Designing a minibinder for RNA 2',3'-cyclic phosphodiesterase

The target is RNA 2',3'-cyclic phosphodiesterase from the Bacteroidota/Chlorobiota group.

Target sequence: MIMETKRLFIGTFIDSYLFKNKYEELQQNFNECCGGKWVEPNNLHFTYQFLGDVEAKLIPVIKSSLADCLVEYNSNLKFKGIFALPKPSFPRVLYVKIINDDQKVINIQKKMEKIMTANDFQPETRVFIPHVTLLRIKQFERYKFVQMVEDFKFYEIGDMRQFKIDLIESQLTKEGPIYNII

Starting binder sequence: MDFTPEELAAAYLDLYMLGLSESANPDEFINEVIEEELFTPEFASEFRSSFLDLYKEEVEKRNQ

The two are predicted to dock like this:
């Protein structure tokens, strides 16, 4: 029997209105020293845990197990600091960090990991750093890019005072990823 | 400046371990990097070996 699978993650979409002019400013500045694929505003998000390919029949159990986490929260997310990985001198991903002073995001993520481990998912070995991917870099001018990242390391995009955690399906298409709340 | 397979493996391991990849496991991530970077077979082989060695060391440290 061939079982249908879906590629799932637990995440929060960012209200693209909150980024608005700041995202345009980032694009104008970084496009002077690099190029690639900017994440579409409606696709901006951050991930608490990636679940991988999951049998579709398990989705109801996962949603039930996570029910107390998959809700809206009143807590402030500050989007501040522009960084590049693997290195500023060899960049592939440009991202902004998320600061959450009451540590609600980190504590919720820890709770999710315990719930998912109790449901026989493998424990996560990676460090959880809340962040939003902005640009997948394809070409760059090294000296200008390194300087630009340094200039923007304290750049503030904005704040989001409420956020919702959802179970999200990711589908890769030739036009890019499609995300659906499930 | 060009990087050796070992230097790139260390750098990409940082990206992987900080959760900045949506790959499900190290092997999937390694394959995606090799494909995206268009590494030659020889470079890819050294990258993979170095990445996995460093990953094993990092996981062992975090389990202590």
């Amino acid at each position: 029997m061939i079982m249908e699978t879906k590629r799932l993650f637990i995440g929060t979409f960012i209200d693209s209105y909150l980024f608005k002019n700041k995202y345009e400013e980032l694009q104008q500045n970084f496009n002077e020293c690099c190029g690639g694929k900017w994440v579409e505003p409606n696709n901006l998000h951050f991930t608490y845990q990636f679940l991988g390919d999951v049998e579709a029949k398990l989705i109801p159990v996962i949603k039930s197990s996570l029910a107390d986490c998959l809700v809206e929260y009143n807590s402030n997310l500050k989007f501040k600091g522009i960084f590049a990985l693997p290195k500023p001198s060899f960049p592939r991903v440009l991202y902004v960090k998320i600061i959450n002073d009451d540590q609600k995001v980190i504590n919720i993520q820890k709770k999710m990991e315990k719930i998912m481990t109790a449901n026989d998912f493998q424990p996560e070995t990676r460090v959880f750093i809340p962040h939003v991917t902005l640009l997948r870099i394809k070409q760059f001018e090294r000296y200008k890019f390194v300087q630009m990242v340094e200039d923007f390391k304290f750049y503030e995009i904005g704040d989001m005072r409420q956020f919702k955690i959802d179970l999200i399906e990711s589908q890769l298409t030739k036009e890019g990823p499609i995300y659906n709340i499930i | 400046m060009d990087f050796t397979p070992e230097e790139l493996a260390a750098a990409y391991l940082d990206l992987y371990m900080l959760g900045l990849s949506e790959s499900a496991n190290p092997d999937e991530f390694i394959n995606e990097v090799i494909e995206e970077e268009l590494f030659t077979p020889e470079f890819a082989s050294e990258f993979r070996s170095s990445f996995l060695d460093l990953y094993k060391e990092e996981v062992e440290k975090r389990n202590q």

All structures and binding effects described here are computed predictions, not laboratory measurements.

1. Compared with the starting design, does E28D/E36D improve binding? Prediction: No, binding is on a par. Aspartate keeps the negative charge but is one carbon shorter than glutamate. Binder residue 28 loses its salt bridge to target Arg7, and residue 36 goes from a salt bridge with target Lys138 to a glancing contact. Neither bridge seems essential in this setting, and the starting sequence remains the working design.

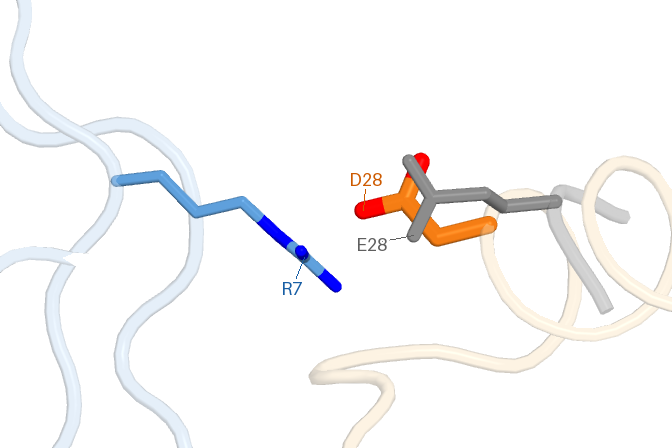
E28D near target Arg7, with the old side chain in gray, the new one in orange and target residues in blue. Only one of the repeated predictions is pictured each time, with dashes for its possible hydrogen bonds; the text follows the consensus of the predictions, so the two can differ.

2. What effect does L20G have on affinity for the target? Prediction: Affinity increases greatly. In the loop after the binder's first helix, Leu20 lies against target Leu85, Tyr95 and His131. Glycine gives up that packing and makes a backbone hydrogen bond to target Arg136, while binder Leu15 gains contact with target Arg92 and Val93. A smaller, more flexible residue may let the loop and helix settle better. L20G enters the working design.

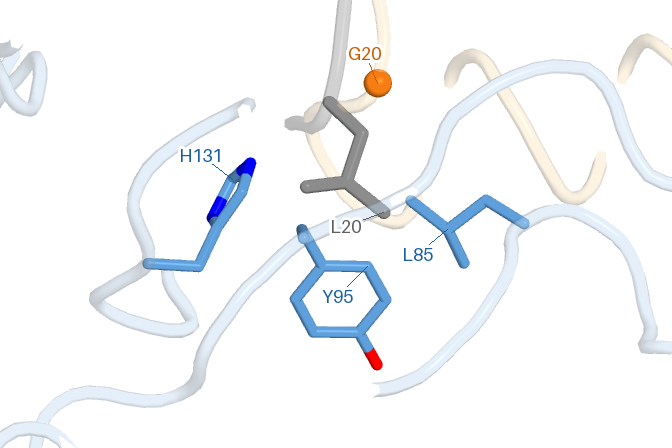
L20G with target Leu85, Tyr95 and His131.

3. Does Y16F affect how the binder binds the target? Prediction: It doesn't appear to. Either ring at this first-helix position rests against target Arg126, so the tyrosine hydroxyl seems dispensable. The hydrogen bond from binder Gly20 to target Arg136 disappears, which suggests that it is not the main benefit of L20G. The working design keeps Tyr16.

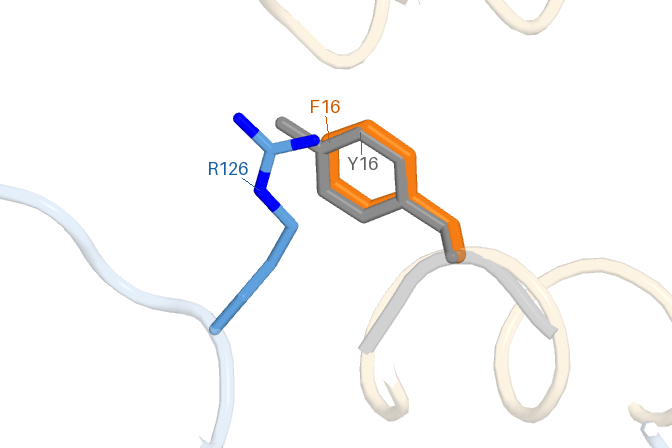
Y16F beside target Arg126.

4. True or false: Y16H/E28Q weakens binding? Prediction: True, it becomes much weaker. Binder His16 still meets target Arg126, though with a smaller, more polar ring. In the binder's second helix, neutral Gln28 loses the salt bridge to target Arg7, and removing a negative charge near target Asp53 evidently does not compensate. Either mutation could be responsible, and neither is kept.

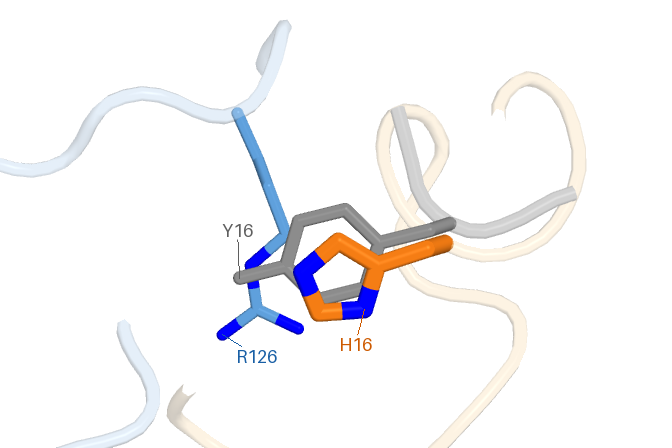
Y16H beside target Arg126.

5. Does the F3Y/D14V version bind better than the working design? Prediction: Yes, binding improves. Near the binder's N-terminus, Tyr3 leans on target Phe90 just as phenylalanine does. In the first helix, Asp14 only grazes target Pro86, whereas valine packs against it, and binder Ala11 now reaches it too. A nonpolar neighbor plausibly suits the proline ring better than a carboxylate, although the two mutations are not tested apart. Both are carried forward.

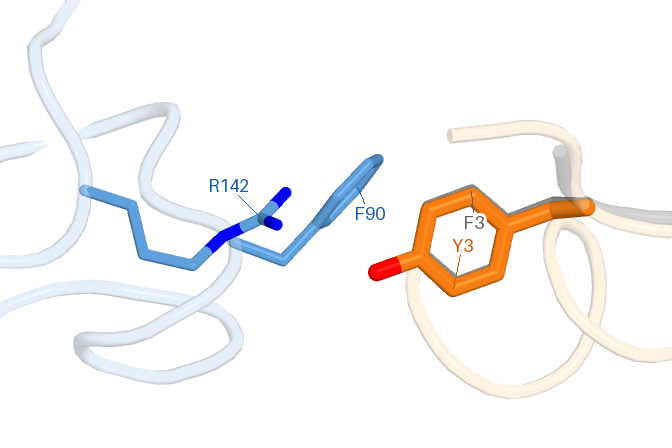
F3Y with target Phe90 and Arg142.

6. How does L15M/E28W change affinity? Prediction: Affinity decreases. Methionine at binder position 15, in the first helix, retains leucine's contacts with target Leu85, Pro86 and Arg92. Binder Trp28 exchanges the salt bridge to target Arg7 for contact with target Asp53. Binder Val14 also leaves target Pro86, and binder Glu22 loses a backbone hydrogen bond to Arg7. These losses may explain the decline, but cannot be assigned to one mutation. The pair is dropped.

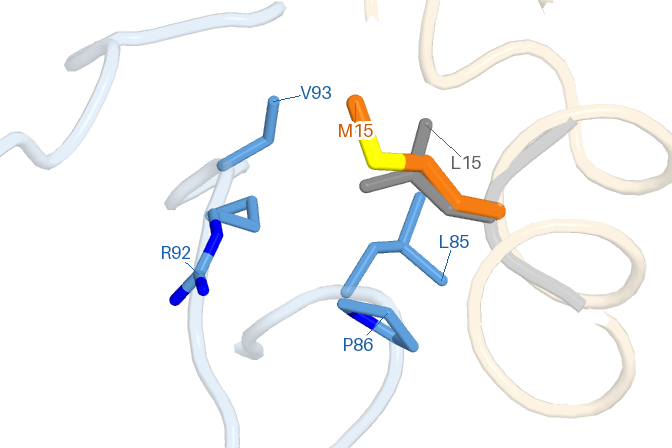
L15M among target Leu85, Pro86, Arg92 and Val93.

7. Does Y12V/Y55L make a difference to binding? Prediction: It seems to: binding weakens sharply. Tyr12, in the binder's first helix, packs against target Phe90 and Arg92 and hydrogen bonds to that arginine, while valine hardly reaches either. Tyr55, in the third helix, both touches and hydrogen bonds to target Thr125, while leucine finds no lasting partner. The reach and hydroxyl of tyrosine probably matter at one or both sites, and both tyrosines stay.

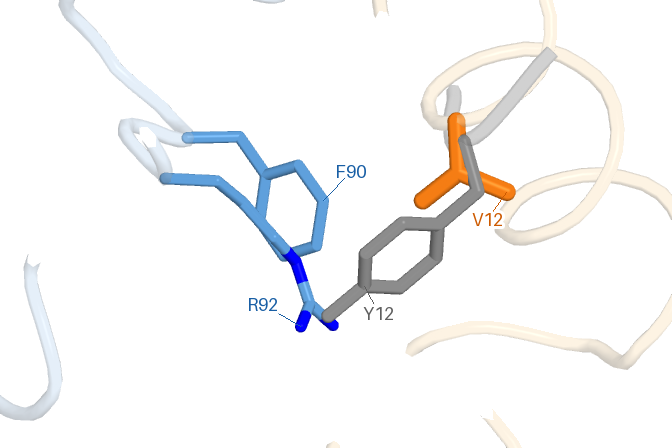
Y12V with target Phe90 and Arg92.

8. True or false: A11N/S23A makes this a weaker binder? Prediction: False, it becomes a stronger one. In the binder's first helix, Asn11 stays against target Phe90 and trades alanine's contact with target Pro86 for a hydrogen bond to target Lys87. Binder loop residue 23 keeps its backbone hydrogen bond to target Arg126 without the serine hydroxyl. Salt bridges also form from binder Glu22 and Glu36 to target Arg136 and Lys138, respectively. The added polar contacts may account for the gain, and both mutations join the working design.

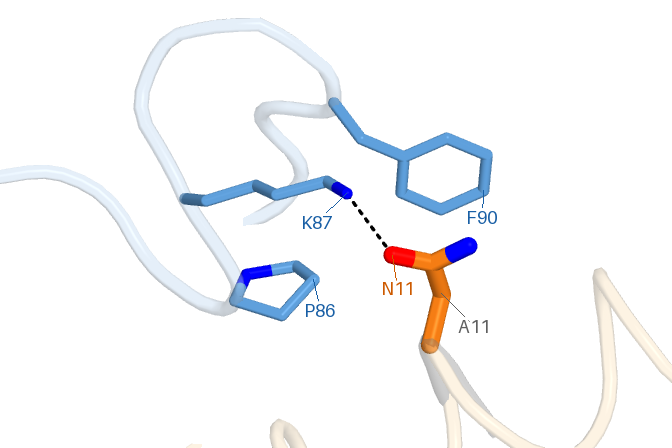
A11N with target Pro86, Lys87 and Phe90.

9. Is binding improved in the L18F/R62N version? Prediction: No, it is about the same. At the end of the binder's first helix, phenylalanine covers the same target residues as Leu18: Leu85, Val127 and Ile129. This hydrophobic patch apparently accepts either side chain. Binder residue 62, in the third helix, only brushes the target before and after. The working design is unchanged.

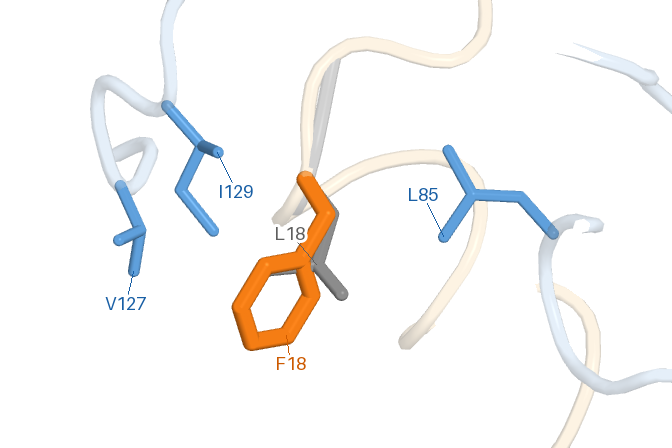
L18F with target Leu85, Val127 and Ile129.

10. What does Y12T/L18Q do to affinity? Prediction: Affinity decreases greatly. Binder Thr12 loses all of tyrosine's contacts with target Phe90 and Arg92. Binder Gln18 brings a polar amide to the hydrophobic patch and no longer touches target Val127. The links from binder Asn11 to target Lys87 and from binder Glu37 to Arg92 also break. As in trial 7, a large decline accompanies the removal of Tyr12, though again alongside a second mutation. Neither is retained.

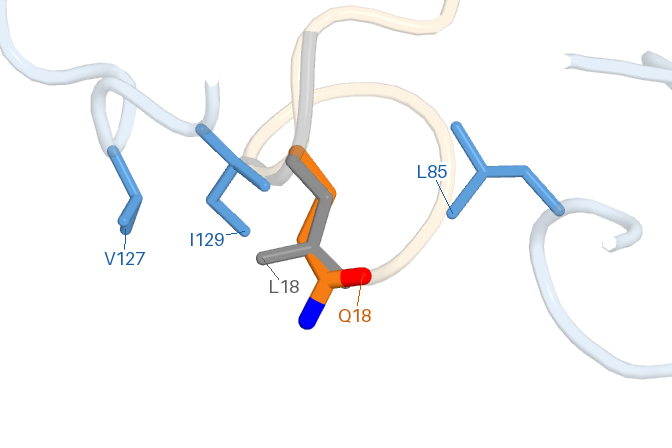
L18Q with target Leu85, Val127 and Ile129.

11. Does Y16K/L18N alter binding? Prediction: It seems to: binding becomes far weaker. The binder cannot be placed reliably on the target, so there are no new contacts to interpret. From chemistry alone, lysine would put a positive charge where binder Tyr16 meets target Arg126, and asparagine would be a poor match for the nonpolar surface under binder Leu18. Both mutations are discarded.

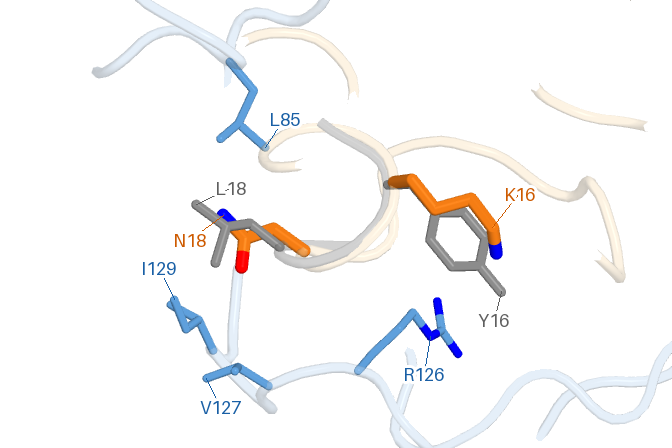
Y16K/L18N with target Leu85, Arg126, Val127 and Ile129.

12. True or false: E22L/A23I weakens the binder's hold on the target? Prediction: True, and by a wide margin. In the binder's loop, Glu22 makes a salt bridge to target Arg136, a hydrogen bond to target Tyr179 and a backbone hydrogen bond to target Arg7, while resting on target Phe50. Leucine touches Phe50 and Tyr179 but makes none of those bonds. Binder Ile23 preserves the backbone bond to target Arg126. The lost polar network is a likely cause, though isoleucine's bulk may contribute. The working design stands.

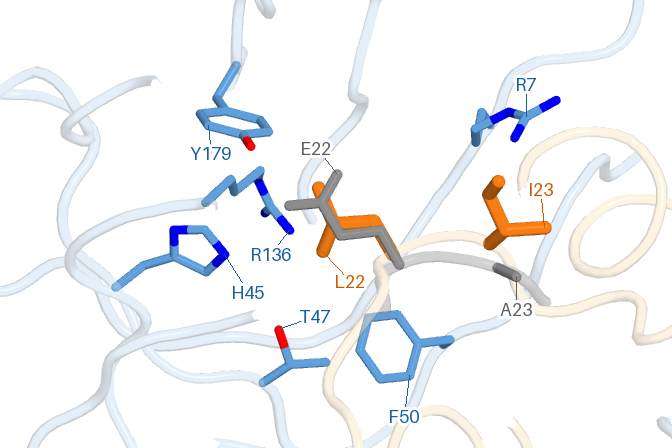
E22L/A23I with target Arg7, His45, Thr47, Phe50, Arg136 and Tyr179.

13. Does M17E improve binding over the working design? Prediction: No, binding declines steeply. This first-helix residue keeps its backbone-to-backbone hydrogen bond with target Val127, but glutamate loses methionine's packing against target Arg126 and forms no salt bridge in return. Binder Leu18 and Tyr55 also lose packing against target Ile129 and Thr125, respectively. Here the arginine seems to favor a nonpolar surface over an opposite charge. Met17 stays.

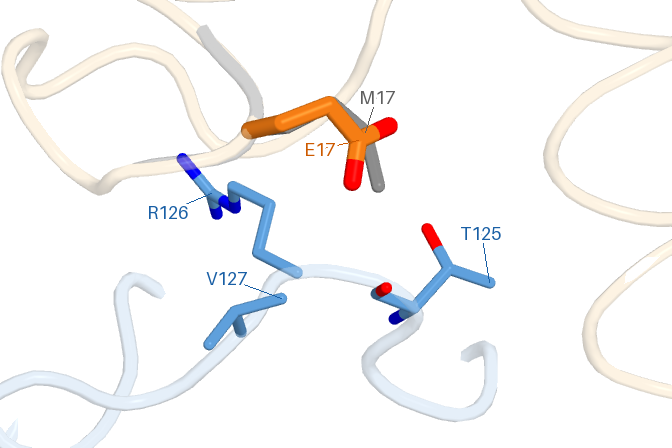
M17E with target Thr125, Arg126 and Val127.

14. How does E28W on its own affect affinity? Prediction: Affinity falls a long way. The salt bridge from binder Glu28 to target Arg7 is gone, and the binder sits differently, with Trp28 against target Gln49, Gln122 and Arg126. Since the same bridge is lost without penalty in trial 1, tryptophan's bulk and the altered placement may matter more than the missing bridge. The mutation is not adopted.

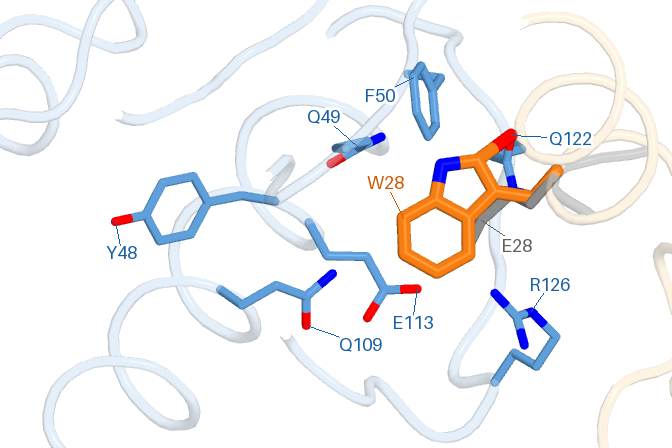
E28W, with the old binder laid onto the new pose, among target residues including Gln49, Phe50, Gln122 and Arg126.

15. Does E28Y/E36R influence binding? Prediction: It seems to: binding weakens. Both positions lie in the binder's second helix. Tyr28 has no stable contact to replace the salt bridge with target Arg7. Arg36 barely reaches target Lys138, and now carries the same charge as that former partner. Bulk at one site, reversed charge at the other, or both may explain why this pair fares worse than the aspartates of trial 1. Both glutamates remain.

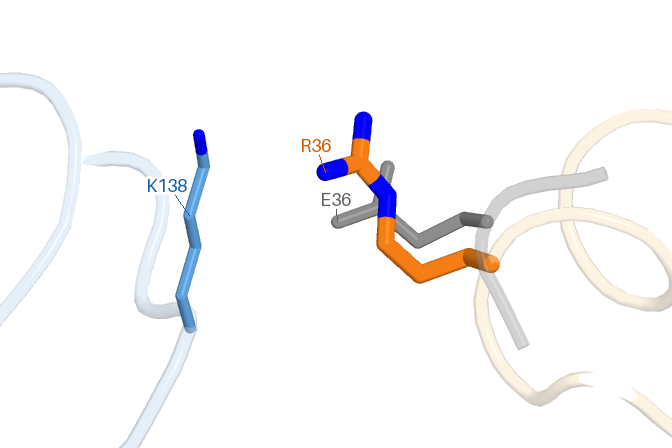
E36R near target Lys138.

16. True or false: L18Q/E28D makes binding weaker? Prediction: True, it becomes weaker. Binder Gln18 again touches target Leu85 and Ile129 but loses Val127, and binder Asp28 makes no salt bridge to target Arg7. The tolerance of aspartate in trial 1 points toward glutamine as the cause, but that comparison involves an earlier design and another accompanying mutation. Neither change is kept.

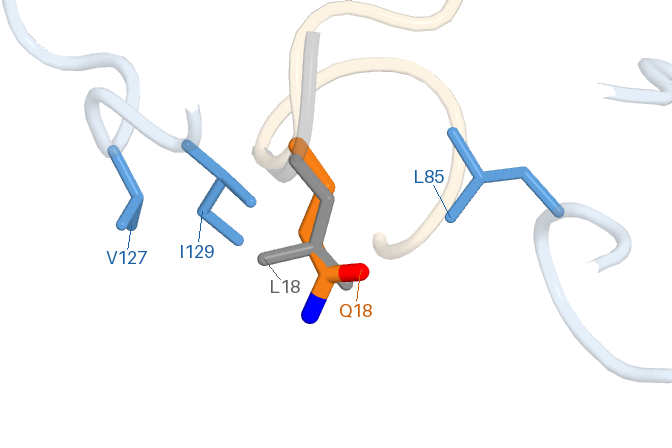
L18Q beside target Leu85, Val127 and Ile129.

The best design overall is the one from trial 8, carrying F3Y/A11N/D14V/L20G/S23A. It is predicted to bind far better than the starting design, and its interface is modelled with confidence.

Final binder sequence: MDYTPEELAANYLVLYMLGGSEAANPDEFINEVIEEELFTPEFASEFRSSFLDLYKEEVEKRNQ

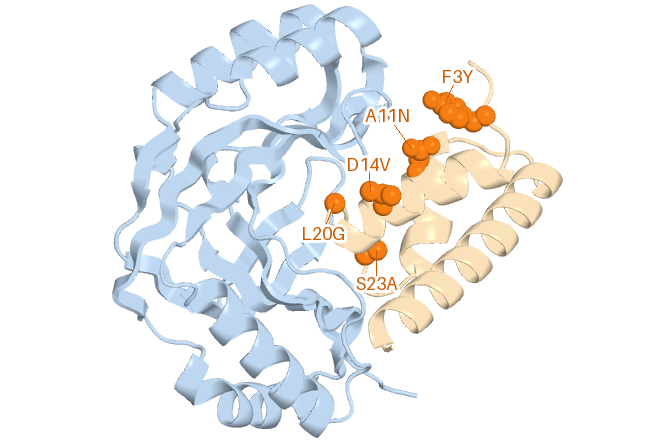
The final complex, with the target in pale blue, the binder in pale orange and the side chains that differ from the start as orange spheres.

For this target, the predictions favor a first helix with a largely nonpolar face. On the binder, that means Tyr12 against target Phe90 and Arg92, Val14 and Leu15 around target Pro86, and leucine or phenylalanine at 18 against target Leu85, Val127 and Ile129. Target Arg126 is best served by tyrosine or phenylalanine at binder position 16 and methionine at 17. In the following loop, glycine at 20 gives the largest predicted gain.

Around this core, the favored design has polar partners: binder Asn11 for target Lys87, binder Glu22 for target Arg136 and Tyr179, and binder Tyr55 for target Thr125. Its glutamates at 28 and 36 pair with target Arg7 and Lys138, although aspartates are tolerated in the starting design.

The predictions argue most directly against leucine at binder position 20, glutamate at 17 and tryptophan at 28. With less certainty, because the evidence comes from paired mutations, they also discourage small side chains at 12, histidine or lysine at 16, polar amides at 18, leucine at 22 or 55, and a positive charge at 36.